Editing a nanobody against endoribonuclease YbeY

The target is endoribonuclease YbeY from an unclassified member of the candidate division Zixibacteria.

Target sequence: MQVNIFSDSDRRIPRKKIRELISLIEEEEEPPDSTINIIFVRDRKIALLNRNYRGKSGVTDVLSFNIDNEPGESNIFGEIYISTDTAARNAAIFKIGFHKEILHLCCHGLLHLLGYDHEKDDDAEIMEARERQYLGGVE

Starting nanobody: QLQLVESGGGLVQAGGSLRLSCTASGSVYAMGWFRQGPGKEREFVAYIRGYGGSTYYADSVKGRFTISRDNAKNTLYLQMNSLKSEDTAVYYCAAVDEDDLSLVVWGKGTRVTVSS

The site spans target loops around Gly58 to Asp61, Lys95, Ile96 and His118, and helices bearing Asn90, Phe94, Glu101, His104 and Glu128. Numbering runs sequentially along each chain, without an antibody scheme. Every structure and change in binding here is computed, not measured. Each candidate is built on the best design so far and compared with it.

Problem: Binder Tyr47 rests against target Phe94, and binder Gly52 grazes target Glu128 and Arg132. Is predicted binding worse or better with Tyr47Met/Gly52Ser?

Solution: Better, and both edits are kept. Met47 reaches target Ile93 as well as Phe94, Ser52 skims Glu128, and binder Tyr29 gains a hydrogen bond to target Asn90. Flexible methionine may fit this hydrophobic patch better, though either edit could be responsible.

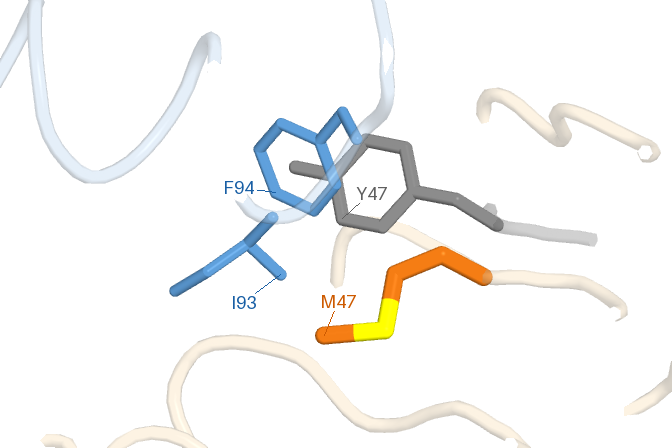
Tyr47Met beside target Ile93 and Phe94, with the old side chain gray, the new one orange and target residues blue. The close-ups each come from a single predicted structure, whose polar contacts are dashed; the text goes by what most predictions agree on, which may be fewer bonds.

Problem: Binder Arg49 forms a salt bridge with target Glu101 and lies against Phe94 and His104; binder Ser52 skims target Glu128. With Arg49Ile/Ser52Arg, would the modelled complex be more or less stable?

Solution: Far less stable, with no reliable binding position. Isoleucine cannot form the salt bridge, a plausible cause, though the bulk of Arg52 may also matter.

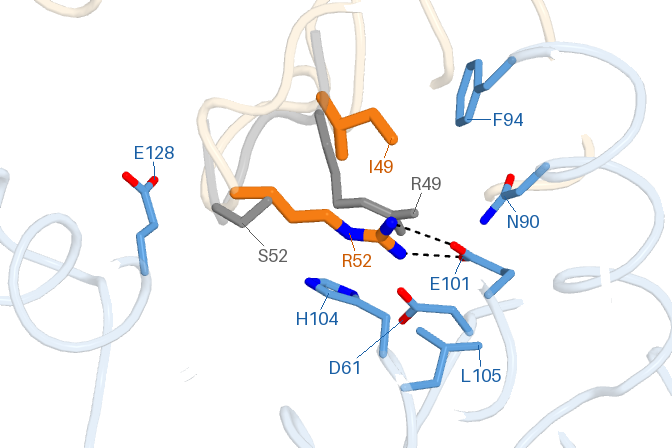
Arg49Ile/Ser52Arg with target Phe94, Glu101, His104 and Glu128.

Problem: Binder Tyr29 hydrogen-bonds to target Asp61 and Asn90, Ala30 touches target Phe94, and Asp99 brushes the target's Gly58 loop. Should Tyr29Asn/Ala30Ile/Asp99Glu be avoided?

Solution: No, it boosts predicted binding, and all three edits stay. Ile30 meets target Asn90 and Phe94, and binder Phe34 also settles against Phe94. Asn29 and Glu99 make only faint contact. Added hydrophobic packing may outweigh the lost hydrogen bonds.

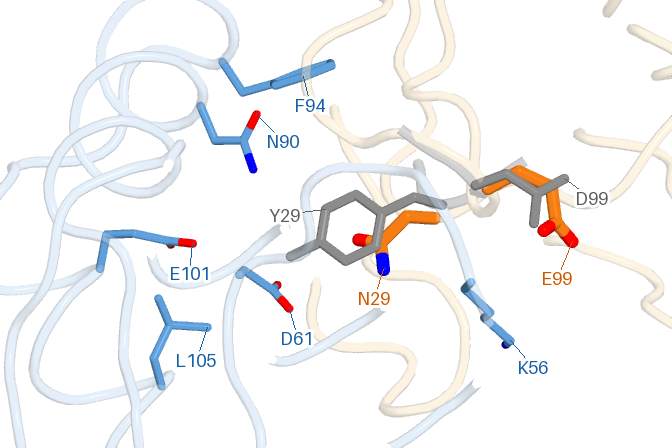
Tyr29Asn/Asp99Glu with target Lys56, Asp61 and Asn90.

Problem: Binder Ser52 now leans on target Glu128, Asp100 hydrogen-bonds to the backbone of target Val59, and Val104 grazes target Ile93. Is Ser52Lys/Asp100Ile/Val104Phe a predicted gain or loss for binding?

Solution: Seemingly a large loss; the binder cannot be placed with confidence. Isoleucine's side chain cannot accept a hydrogen bond, which may release the target loop, but the other edits could contribute.

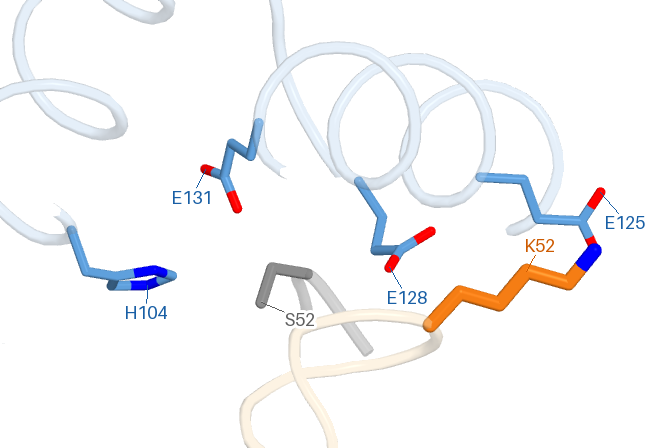
Ser52Lys, overlaid on the earlier pose, with target His104, Glu125, Glu128 and Glu131.

Problem: Binder Gly53 lightly touches target Glu128, while Glu99 skims target Lys56, Gly58 and Val59. What happens to predicted affinity with Gly53Leu/Glu99Pro?

Solution: It falls sharply, and no dependable complex emerges. Neither old residue makes much contact, so backbone shape may be the issue: proline could distort the binder loop just before Asp100.

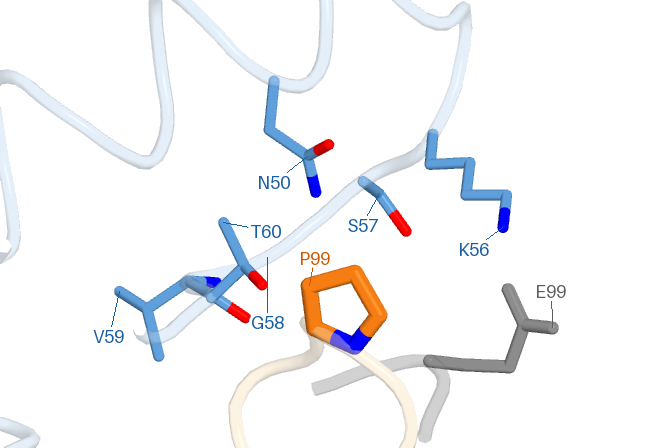
Glu99Pro with target Asn50 and Lys56 through Thr60.

Problem: Binder Met31 only just reaches target Phe94, and Glu99 still skims the target's Gly58 loop. Is computed binding worse or better with Met31Val/Glu99Phe?

Solution: Much worse, with the binder's placement uncertain. Such faint contacts do not explain it. Phenylalanine may suit that polar edge poorly, or valine may disturb the nanobody's own packing.

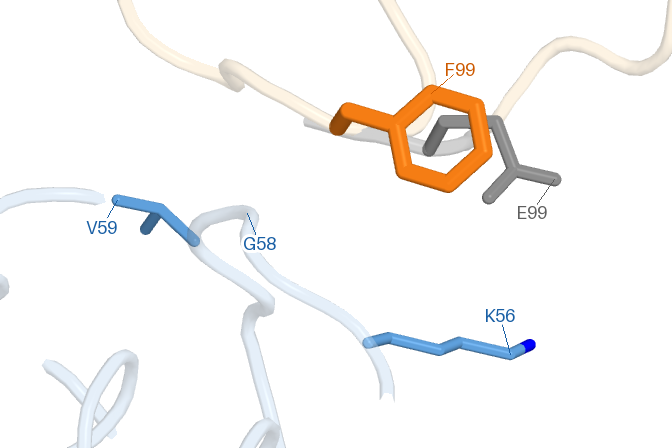
Glu99Phe, overlaid on the earlier pose, with target Lys56, Gly58 and Val59.

Problem: Binder Arg49 pairs with target Glu101 and hydrogen-bonds to His104, while binder Ser102 rests on target Val59. With Arg49Leu/Ser102Phe, would the predicted complex be more or less stable?

Solution: Much less stable, without a trustworthy arrangement. Leucine offers neither arginine's charge nor its hydrogen bonds, a likely cost, and Phe102 might also crowd the target loop.

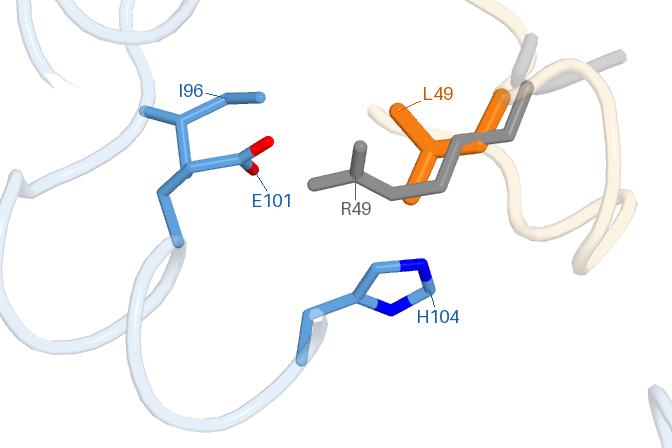
Arg49Leu, overlaid on the earlier pose, with target Ile96, Glu101 and His104.

Problem: Binder Tyr51 lies against target His118, and Ser102 against target Val59. Should Tyr51Phe/Ser102Thr be avoided?

Solution: Yes, predicted binding drops steeply, and no clear binding position remains. The edits merely remove a hydroxyl and add a methyl group. The hydroxyl may be useful near the target's histidines, but the contacts leave the cause open.

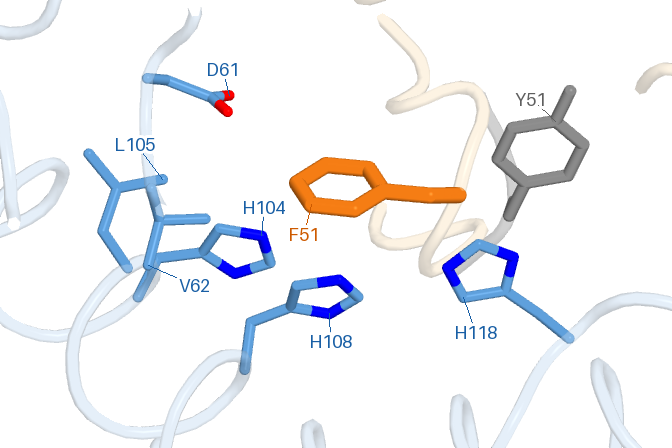
Tyr51Phe with target Asp61, His104, His108 and His118.

Problem: Binder Arg49 engages target Glu101 and His104, and Tyr51 touches target His118. Is Arg49Lys/Tyr51Phe a gain or a loss for modelled binding?

Solution: Seemingly a heavy loss, again without a reliable placement. Tyr51Phe is shared with the previous candidate, making it a suspect, although lysine also has less reach and fewer hydrogen-bond donors than arginine.

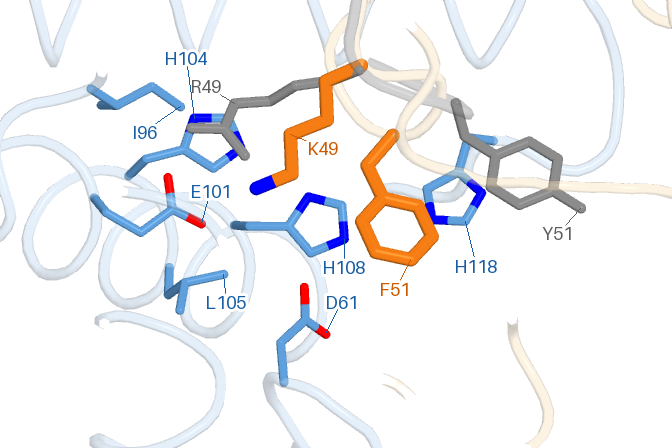
Arg49Lys/Tyr51Phe, overlaid on the earlier pose, with target Glu101, His104, His108 and His118.

Problem: Binder Gly53 grazes target Glu128, and binder Leu103 has no consistent target contact. What happens to expected affinity with Gly53Phe/Leu103Lys?

Solution: It rises, and both edits are carried forward. Neither new residue touches the target steadily, but the backbone of binder Leu101 gains a hydrogen bond to target Arg89. The benefit may be indirect, through loop shape. Since a bulky residue fits at 53, proline looks the likelier culprit in Gly53Leu/Glu99Pro.

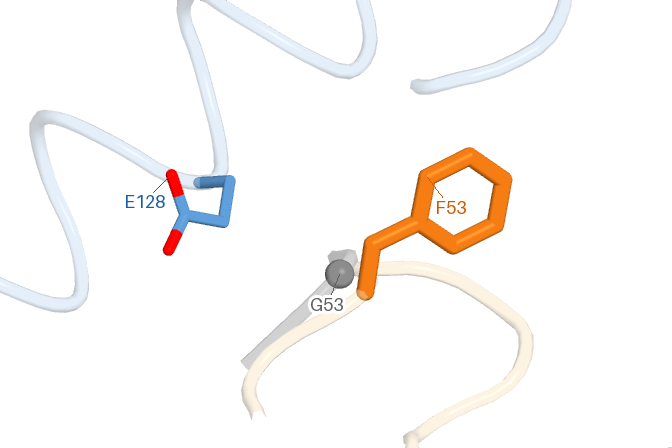
Gly53Phe with target Glu128.

Problem: Binder Ile30 contacts target Asn90 and Phe94, Met47 covers target Phe94 and Ile96, and Glu99 brushes the target's Gly58 loop. Is predicted binding worse or better with Ile30Ala/Met47Tyr/Glu99Asp, which restores three starting residues?

Solution: Far worse. Ala30 keeps only Phe94 and Asp99 has no steady partner, although Tyr47 adds a hydrogen bond to target Glu101. The binder shifts, gaining some contacts but losing those of its Phe34, Phe44 and Tyr51 hydroxyl with target Ile93, Lys95 and His104, respectively. The fit around Phe94 probably matters more than the new bonds.

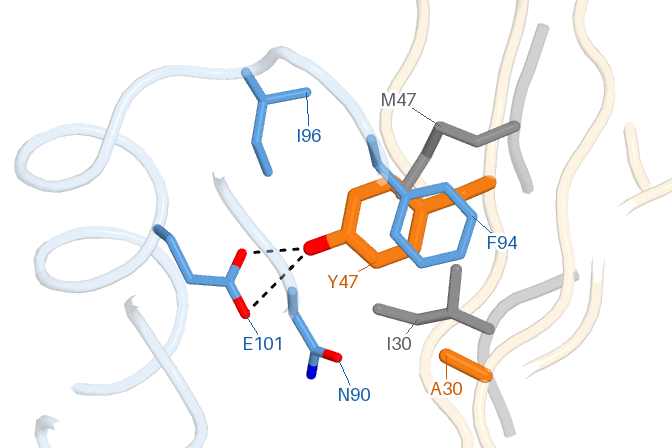
Ile30Ala/Met47Tyr with target Asn90, Phe94, Ile96 and Glu101.

Problem: Binder Gly32 skims target Phe94, Arg49 holds target Glu101 and His104, and Tyr56 rests on target Ile96 and Lys100. With Gly32Lys/Arg49Leu/Tyr56Ile, would the computed complex be more or less stable?

Solution: Far less stable, with no convincing placement. Removing the charge at 49 is again a likely cause, and Lys32 may add unwelcome bulk and charge beside the hydrophobic patch.

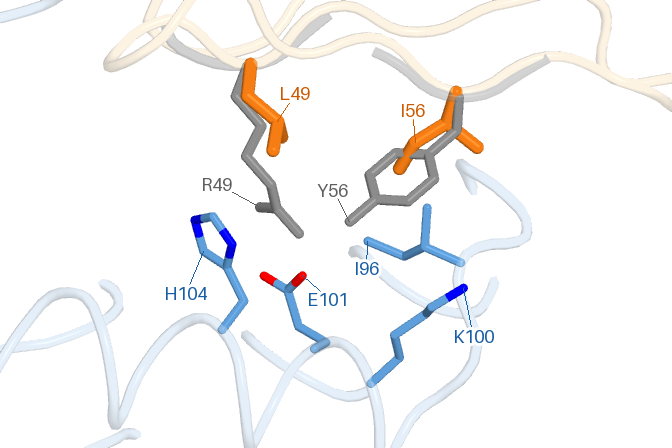
Arg49Leu/Tyr56Ile, overlaid on the earlier pose, with target Ile96, Lys100, Glu101 and His104.

Problem: Binder Tyr51 now hydrogen-bonds to target His104 and nestles against His108 and His118. Binder Met47 covers target Phe94 and Ile96, and Ser52 meets target Glu128. Should Met47Phe/Tyr51Leu/Ser52Gly be avoided?

Solution: Yes, predicted binding drops. Phe47 keeps the same partners, but Leu51 leaves the histidines for target Ala124 and a backbone hydrogen bond to Glu128. Gly52 hardly reaches Glu128, and binder Tyr56 loses target Ile96 and Lys100. Leucine probably cannot replace a hydroxyl-bearing ring among the histidines.

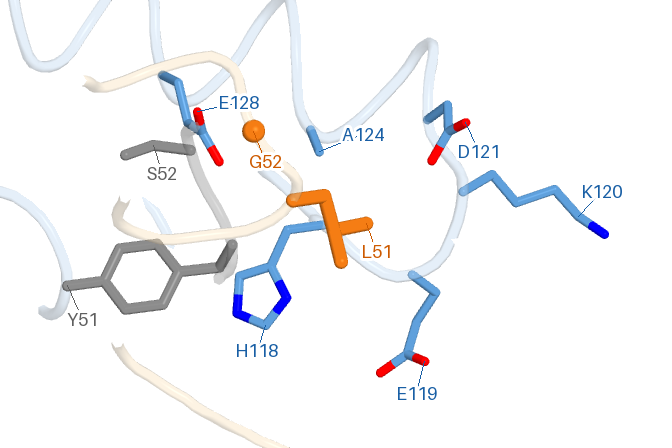
Tyr51Leu/Ser52Gly, with the old binder overlaid on the new pose, beside target His118, Ala124 and Glu128.

Problem: Binder Arg49 bonds with target Glu101 and His104, and Ser52 leans on target Glu128. Is Arg49Lys/Ser52Arg a predicted gain or loss for binding?

Solution: Seemingly a large loss, even though Lys49 keeps arginine's contacts. Arg52 and binder Tyr51 make backbone hydrogen bonds to Glu128, while Tyr51 loses its bond to His104 and its packing against target His108. A long side chain at 52 may pull the tyrosine out of place, though lysine is not cleared.

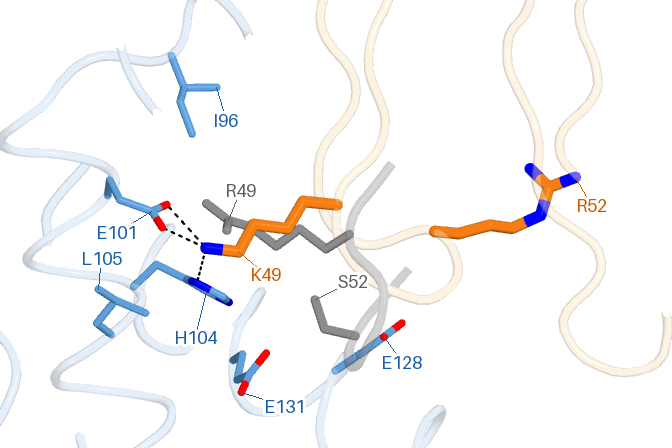
Arg49Lys/Ser52Arg with target Glu101, His104, Glu128 and Glu131.

Problem: Binder Val28 and Gly50 make no lasting contact with the target. What happens to predicted affinity with Val28Thr/Gly50Ser?

Solution: It rises, and both edits join the best design so far. Neither new residue contacts the target steadily, so contacts do not explain the gain. Replacing glycine might steady the backbone between binder Arg49 and Tyr51.

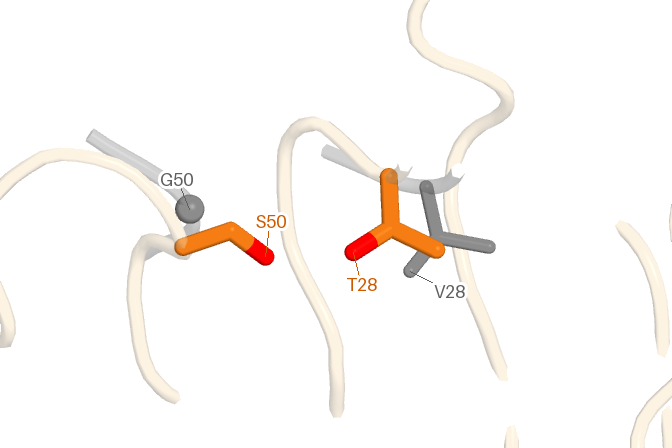
Val28Thr/Gly50Ser, with no target residue near enough to draw.

Problem: Binder Ser52 sits against target Glu128, and Val96 against target Phe94. Is modelled binding worse or better with Ser52Asp/Val96Ile?

Solution: Much worse. The new isoleucine still meets Phe94. Asp52 hydrogen-bonds to target His104 but presses against Glu128 and Glu131, with its negative charge close to that of Glu131. Repulsion probably outweighs the added bond.

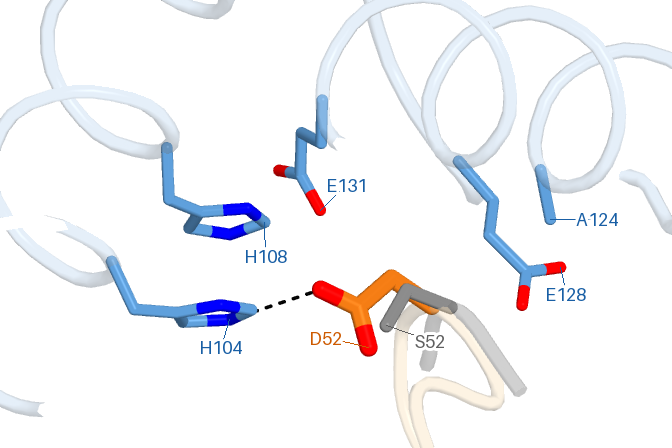
Ser52Asp with target His104, Glu128 and Glu131.

Problem: Binder Phe53 now rests on target Glu125, while Tyr56 lies along target Lys95 and hydrogen-bonds to its backbone. With Phe53Val/Tyr56Asn, would the predicted complex be more or less stable?

Solution: About equally stable, and the edits are not kept. Val53 meets target Glu128 and Arg132, Asn56 preserves the backbone bond, and binder Ser52 gains a hydrogen bond to target Glu131. These contacts may offset the lost aromatic packing.

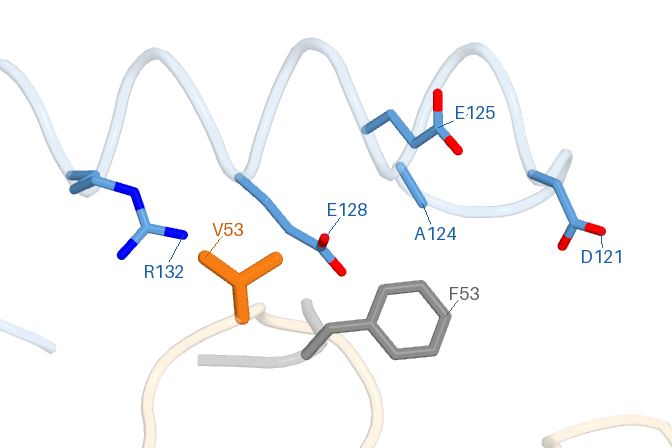
Phe53Val with target Glu125, Glu128 and Arg132.

The best design overall carries Val28Thr/Tyr29Asn/Ala30Ile/Tyr47Met/Gly50Ser/Gly52Ser/Gly53Phe/Asp99Glu/Leu103Lys. It is predicted to bind far better than the start, with a confidently modelled interface.

Final sequence: QLQLVESGGGLVQAGGSLRLSCTASGSTNIMGWFRQGPGKEREFVAMIRSYSFSTYYADSVKGRFTISRDNAKNTLYLQMNSLKSEDTAVYYCAAVDEEDLSKVVWGKGTRVTVSS

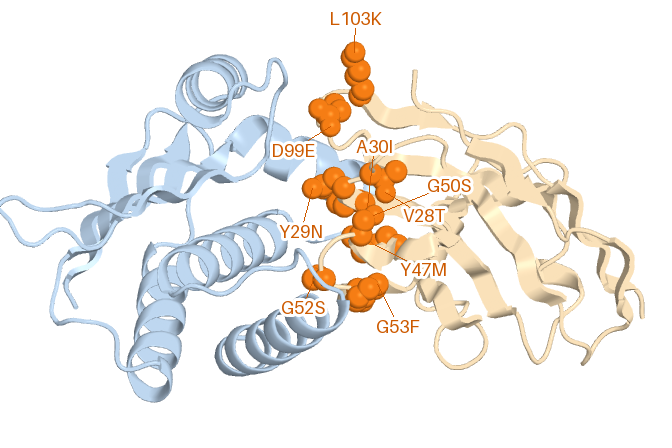
The whole final complex, with the target pale blue, the binder pale orange and side chains that differ from the start as orange spheres.

Against this target, the predictions favor hydrophobic side chains around Phe94, supplied by binder Ile30, Phe34, Phe44, Met47 and Val96. Beside that patch, they favor arginine at binder position 49, pairing with target Glu101 and His104, and tyrosine at 51, among target His104, His108 and His118. A small, neutral serine suits position 52, next to the target's glutamates. Binder Asp100, Leu101 and Ser102 hold the target's Gly58 to Asp61 loop through packing and hydrogen bonds to its backbone. Binder positions 53 and 56 appear more tolerant.

The predictions disfavor replacing binder Arg49 or Tyr51, placing either charge at 52, putting proline or phenylalanine at 99, and altering Asp100 or Ser102. Every candidate combines edits, so each of these preferences remains an inference.